Biochemist: The target is a bacterial PhnB-like domain-containing protein: MTRPPKVTPFLWYDSDAEEAAEYYVSVIPDSRIVDVMRQGEAALLVTFQIGGVIFTAMNGGPGHPHTDAFSISVTCEDQADVDRVWAALTDGGSEVACGWLKDRYGVSWQVVPKQFYALMSAGTPEQSQRVMQAMMDMVKFDVAGLQAAFDG

The starting minibinder is: SKLSKEELKKETREFAESFADYLKKAAKTPKGRRKARIAHHFVNQALPGSNYFADFLEVLAELLKDGNPEARRYAKLYKKRAEELKQ

Folding the sequences together gives this model.
Amino acid sequence: MTRPPKVTPFLWYDSDAEEAAEYYVSVIPDSRIVDVMRQGEAALLVTFQIGGVIFTAMNGGPGHPHTDAFSISVTCEDQADVDRVWAALTDGGSEVACGWLKDRYGVSWQVVPKQFYALMSAGTPEQSQRVMQAMMDMVKFDVAGLQAAFDG
Amino acid sequence: SKLSKEELKKETREFAESFADYLKKAAKTPKGRRKARIAHHFVNQALPGSNYFADFLEVLAELLKDGNPEARRYAKLYKKRAEELKQ
Repeated sequence: MTRPPKVTPFLWYDSDAEEAAEYYVSVIPDSRIVDVMRQGEAALLVTFQIGGVIFTAMNGGPGHPHTDAFSISVTCEDQADVDRVWAALTDGGSEVACGWLKDRYGVSWQVVPKQFYALMSAGTPEQSQRVMQAMMDMVKFDVAGLQAAFDG
Repeated sequence: SKLSKEELKKETREFAESFADYLKKAAKTPKGRRKARIAHHFVNQALPGSNYFADFLEVLAELLKDGNPEARRYAKLYKKRAEELKQ
């Protein structure tokens, strides 16, 4: 991309912006660091792409913690993908509920298998009720558990 | 998985009732309130493709209208969205 998009999500970090961006691109397939603007040897702004979306991360100093008012949603292909992404993003972070987690920098994520959306869309109201109830009791999503709830 | 009109209406009401009951119970604690907001998120992300979504929202809005302030805000949003979907 020869110029920045009109709109770019912007993430504040104390001093870990480059480390965080490198971490995210290692987790999400077909992702890359686009540019690092440095002030001396230190990274100031890191432009990176994950999931086809351009982000900016800034080393802006302390005092600006992330909240779950902003989150990044990852749609996974299968249970193996869920397991891999979940393990990677919760490493040094924390689990929350219903596919939500906080990474080691405090950024909130959702890790959701595509099967959840497919089952909810295809279901009768009773089937969708059972899938929703099963999901509400999960922390990391379990595709087999969602399917079993759908099947009754 | 094809239901009669009557069966679809009944199941839709039961789902909305179950969901409203969940939201009411969840609202009693801070962790539960977070789960309730997540549940609203997934309803809005996962159900719009279903042929019962408008009816689900209409019933849910009625069930939430006399709840806490957050429930009442969702009730208004869901009532308006159900009306729009039925036009």

Structural biologist: All the structures and binding effects we discuss are computed predictions, not measurements.

Biochemist: What do the binder edits L3M, E11P and A46F do?

Structural biologist: L3 and E11 meet the target around T124, while A46 lies against target F116 and M120. The candidate is a far poorer predicted binder, with no reliable placement. Proline may disrupt helix 1, and phenylalanine may crowd the interface.

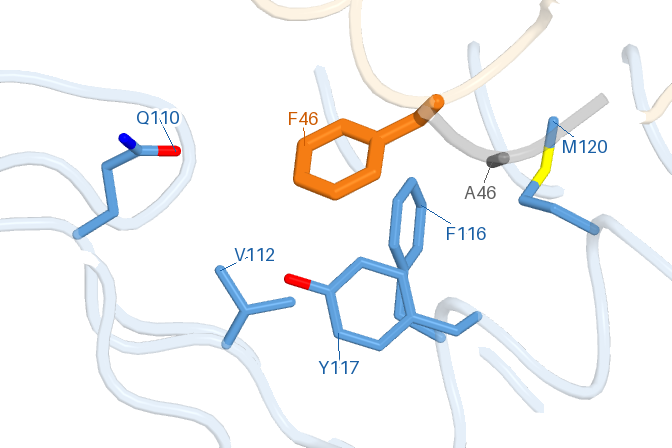
A46F near target F116 and M120, with the old side chain gray, the new orange and target residues blue. In every panel, a dashed line is a polar contact in that particular model; the description keeps to bonds found in a majority of the models.

Biochemist: What about E11L, I38E, A46R and S50V?

Structural biologist: E11 hydrogen-bonds to target T124, I38 rests on target C98 and W100, A46 meets target F116, and S50 grazes target S121. The predicted loss is large, and the pose uncertain. Putting charges against nonpolar surfaces is a plausible cause.

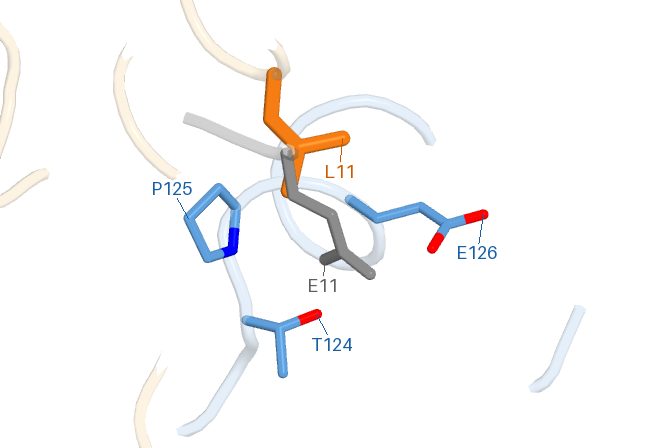
E11L beside target T124, P125 and E126.

Biochemist: And E11Q, Y22F, F42Q and Y74F?

Structural biologist: E11 sits near the target's like-charged E126, Y22 touches its M136, and F42 nestles among its V112, F116, M135 and F141. Y74 has no lasting contact. Predicted binding is about unchanged. Q11 adds a hydrogen bond to target E126, while Q42 keeps only target F116 and M135, so the effects may cancel.

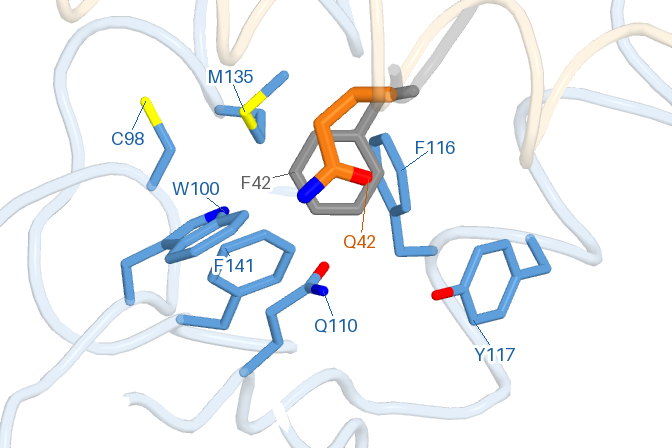
F42Q among target F116, M135 and F141.

Biochemist: Suppose E11Q comes with Y22W, F42Y and Y52W?

Structural biologist: The first three sites start as just described, and Y52 hydrogen-bonds to target S128. This is a better predicted binder and becomes the incumbent. Q11 again bonds to target E126, and W22 keeps target M136. Y42 retains its nonpolar neighbors and bonds to the target backbone at C98, as W52 does at G123. Aromatics that both pack and donate hydrogen bonds may suit these sites, though no edit earns sole credit.

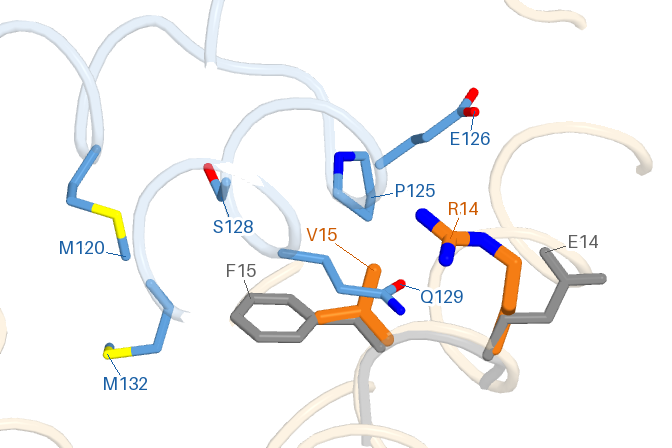
F15V and E14R, laid onto the earlier pose, near target P125, Q129 and M132.

Biochemist: Before building on that incumbent, how do E14R, F15V, R34H and A39I, which precede it, compare with the starting design?

Structural biologist: E14 grazes target Q129, and F15 covers the target's P125, S128, Q129 and M132. R34 forms a salt bridge with target D68, and A39 touches target M136. That candidate is much less likely to bind, by the model, and has no dependable pose. Losing the ring and salt bridge may contribute. Only the E11Q, Y22W, F42Y and Y52W set carries forward.

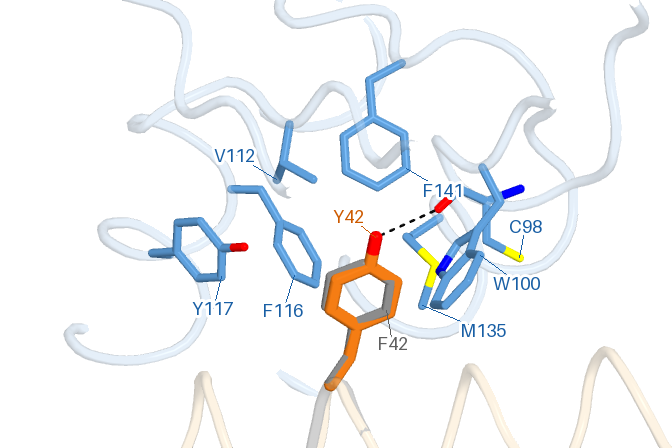
F42Y among target C98, V112, F116 and F141.

Biochemist: From that incumbent, what about F15L, K35E and S50V?

Structural biologist: F15 spans the target from P125 to M132, while K35 and S50 bond to the target backbone at M136 and S121. A large predicted loss follows. Both bonds vanish, and L15 misses target S128 and M132, probably because it is smaller.

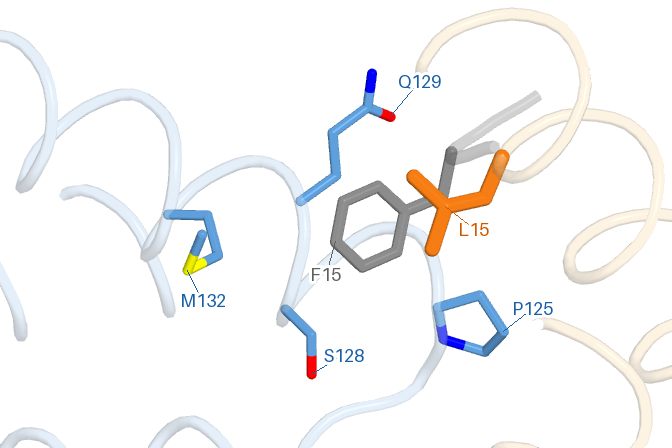
F15L facing target P125, S128, Q129 and M132.

Biochemist: How do S18D, I38P and A46M fare?

Structural biologist: S18 bonds to target Q129 and Q133, I38 lies by target W100, and A46 touches target M120. The model makes this far less likely to bind and cannot place it reliably. Proline may distort helix 2.

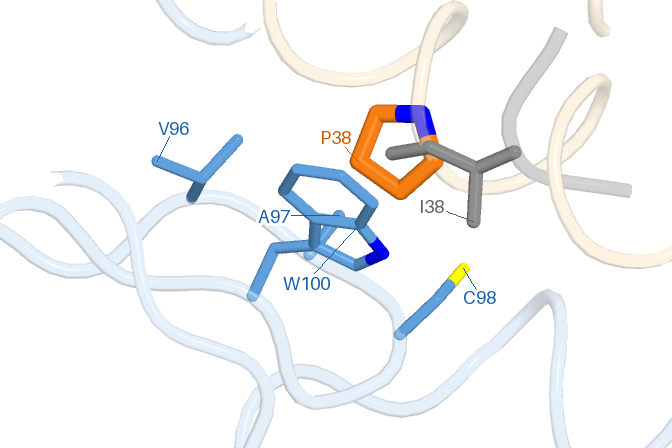
I38P near target C98 and W100.

Biochemist: And L3K, Y42L and G49Q?

Structural biologist: L3 touches target T124, Y42 fills the pocket beside target C98, and G49 skims target S121. It is a much poorer predicted binder. K3 and Q49 make no lasting contact, and L42 keeps just target F116 and M135. Q42 was tolerated with those same contacts, so reduced packing may not be the whole explanation.

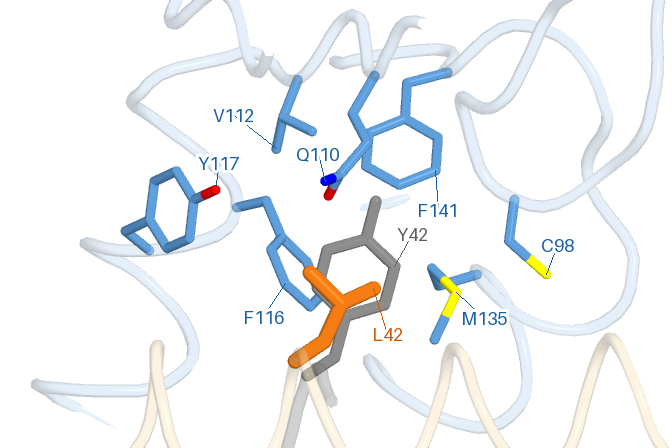
Y42L among target C98, F116 and M135.

Biochemist: What happens with Q45R, S50N and R81T?

Structural biologist: Q45 scarcely reaches target Y117, S50 bonds to the backbone of target S121, and R81 has no steady partner. There is a predicted gain, making this the incumbent. R45 hydrogen-bonds to target S73, Q110 and Y117, and N50 to the backbone of target M120. Arginine's reach and multiple donors plausibly suit that polar patch, though its effect isn't isolated.

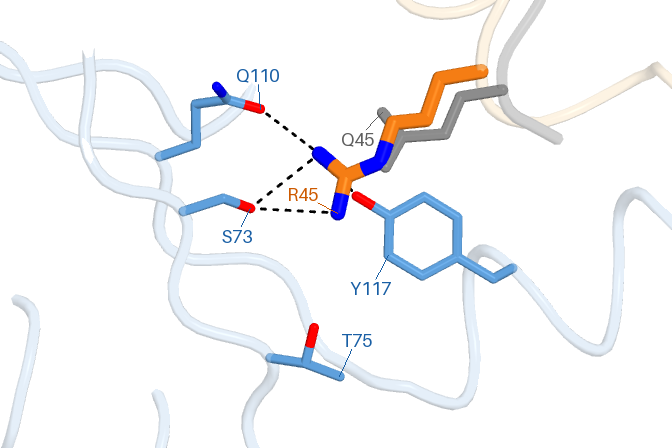
Q45R near target S73, Q110 and Y117.

Biochemist: What of E14W, S18L and V43F?

Structural biologist: E14 and V43 brush target Q129 and M132, respectively, and S18 bonds to target Q129 and Q133. The candidate is a poorer predicted binder. W14 and F43 add packing, but leucine cannot make serine's bonds, and binder F15 loses target M132. The added bulk may unsettle the fit.

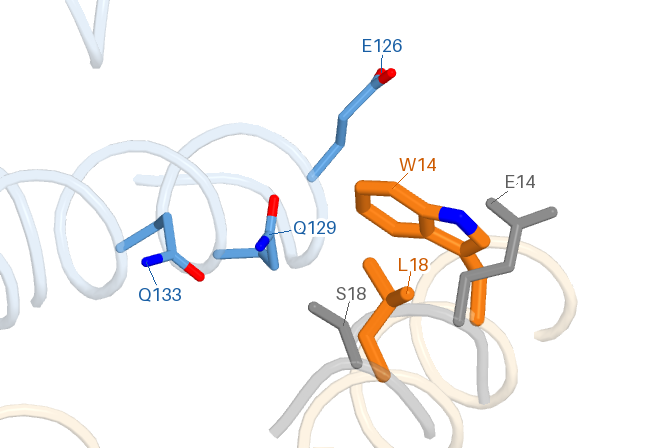
S18L and E14W beside target E126, Q129 and Q133.

Biochemist: And F15Y, I38V and Y42R?

Structural biologist: F15 reaches target M132, I38 covers target A97, C98 and W100, and Y42 occupies the nonpolar pocket. The model finds this less likely to bind. Y15 loses target M132, and V38 keeps only target W100. R42 preserves the backbone bond but abandons target V112, M135 and F141, suggesting that bond cannot replace packing.

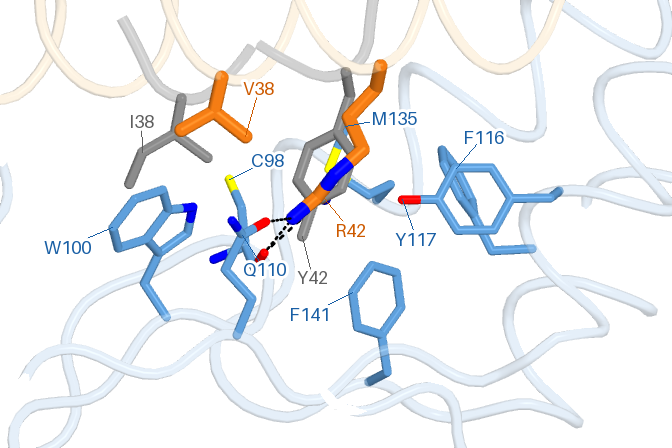
Y42R and I38V near target C98, W100 and F116.

Biochemist: How about S1T, F15L, F19S and L47T?

Structural biologist: S1 grazes target T124, while F15, F19 and L47 touch the target's methionines 132, 136 and 120, respectively. The predicted loss is large. T47 keeps its partner, but L15 and S19 lose theirs, probably leaving nonpolar surface poorly covered.

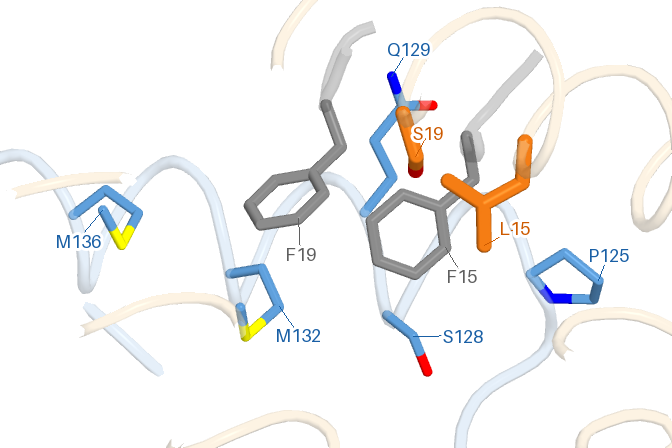
F15L and F19S near target M132 and M136.

Biochemist: What follows from F19R, R34A, H41K and V43F?

Structural biologist: In order, the old residues meet the target's M136, D68, W100 with Q110, and, faintly, M132. This is a far poorer predicted binder. Without a trustworthy pose, I can only suspect the removed salt bridge and new charges beside nonpolar surfaces.

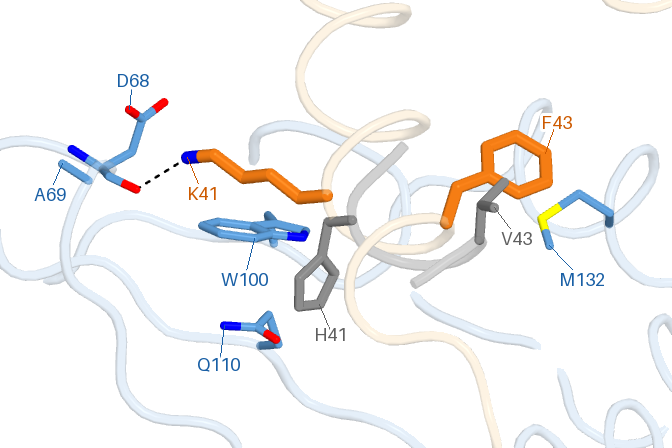
H41K and V43F with target W100, Q110 and M132.

Biochemist: And Q11E, F19T, R34K and L47M?

Structural biologist: Q11 bonds to target E126, F19 touches target M136, R34 pairs with target D68, and L47 meets target M120. Predicted binding holds roughly level, and the incumbent stays. M47 keeps its contact, but the salt bridge and position 19 packing disappear, so neither seems essential.

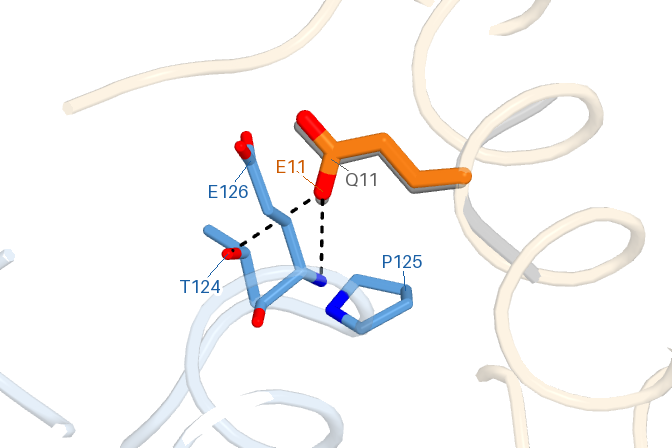
Q11E beside target T124, P125 and E126.

Biochemist: What if Q11E accompanies F15L, R34T and R45Q?

Structural biologist: Q11 and R34 start as before, F15 spans target P125 to M132, and R45 bonds to target S73, Q110 and Y117. The result is a predicted loss. Q45 lacks those bonds, and L15 covers less. These seem likelier causes, since the previous candidate tolerates E11 and a missing salt bridge.

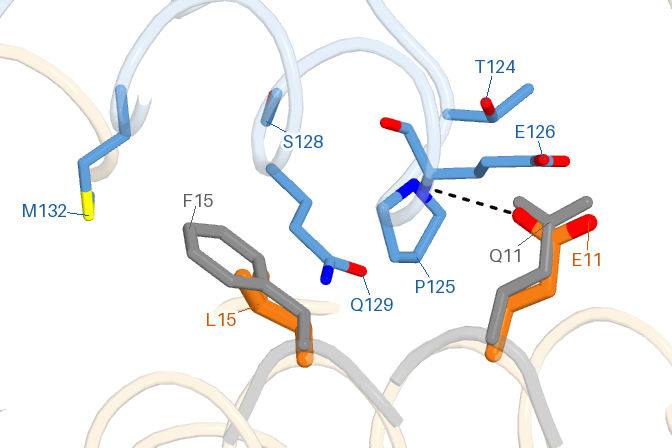
Q11E and F15L near target P125, E126 and M132.

Biochemist: How do S1M, F15L, V43T and W52Y compare?

Structural biologist: S1 and V43 make glancing contacts, F15 reaches target S128 and M132, and W52 bonds to the backbone of target G123. By the model, binding is much less likely. L15 again loses both partners, and Y52 bonds to target S128 instead. Shrinking two side chains around target P125 may loosen that region.

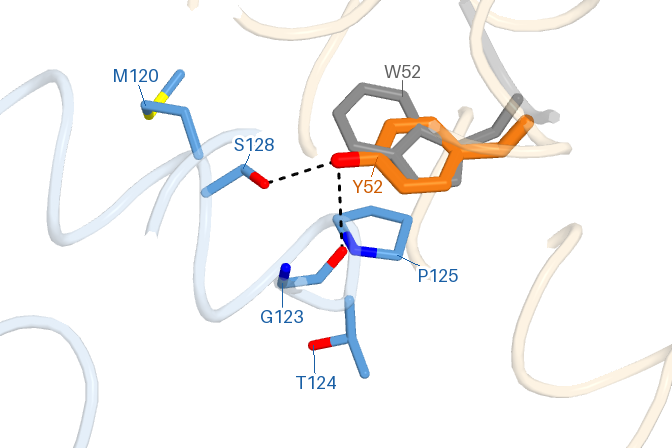
W52Y near target G123, P125 and S128.

Biochemist: And L3Y, F15Y, H41Y and R45K?

Structural biologist: L3 touches target T124, F15 covers its usual patch, H41 meets target W100 and Q110, and R45 bridges the polar site. Predicted binding is much the same, so the incumbent remains. The tyrosines preserve those contacts, and Y15 adds a bond to target S128, perhaps offsetting K45 bonding only to target S73.

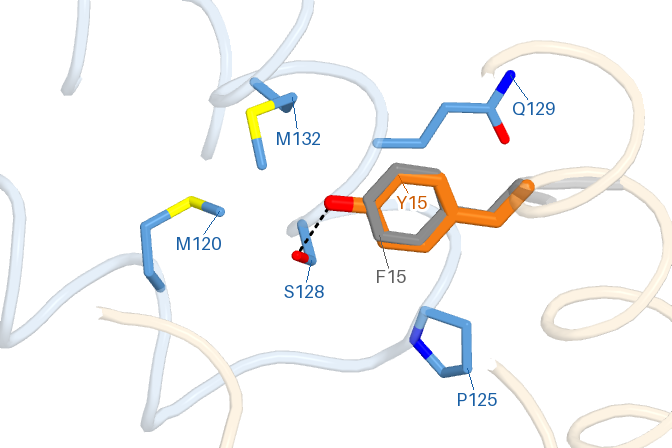
F15Y facing target P125, S128 and M132.

Biochemist: What about E14M, I38R, H41L and N50S?

Structural biologist: E14 skims target Q129, I38 covers target A97, C98 and W100, and H41 and N50 bond to target Q110 and M120. This brings a large predicted loss. R38 gains a salt bridge to target D68, but L41 and S50 lose their hydrogen bonds, which may outweigh it.

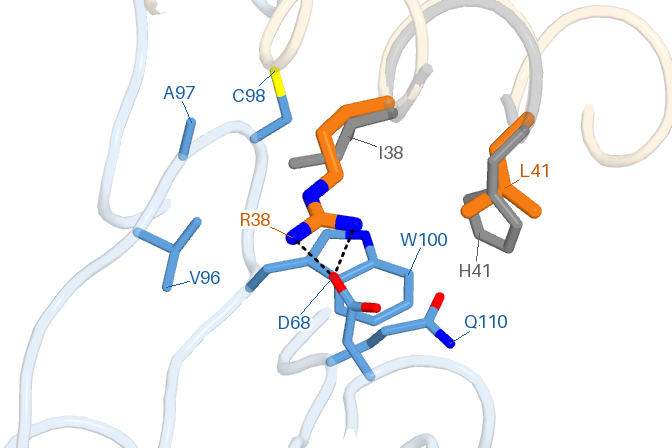
I38R and H41L near target D68, W100 and Q110.

Biochemist: Which design is best overall?

Structural biologist: The incumbent, carrying E11Q, Y22W, F42Y, Q45R, S50N, Y52W and R81T, is a better predicted binder than the start: SKLSKEELKKQTREFAESFADWLKKAAKTPKGRRKARIAHHYVNRALPGNNWFADFLEVLAELLKDGNPEARRYAKLYKKTAEELKQ

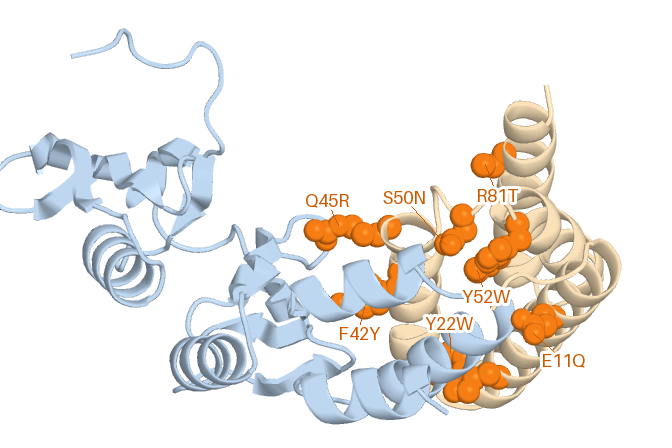
The final complex, with the target pale blue, the binder pale orange and changed side chains as orange spheres.

Biochemist: So what does this target want from a binder?

Structural biologist: The predictions favor nonpolar packing edged with hydrogen bonds, although grouped edits leave individual contributions uncertain. On binder helix 1, that means an aromatic ring at 15 and serine at 18 for target Q129 and Q133. On helix 2, they favor isoleucine at 38, a hydrogen-bonding ring at 41, tyrosine in the pocket at 42, and a long, positively charged donor at 45. Asparagine at 50 and tryptophan at 52 engage the target backbone. They disfavor helix prolines, leucine at 15, charge at 38 and bulky replacements for alanine at 46.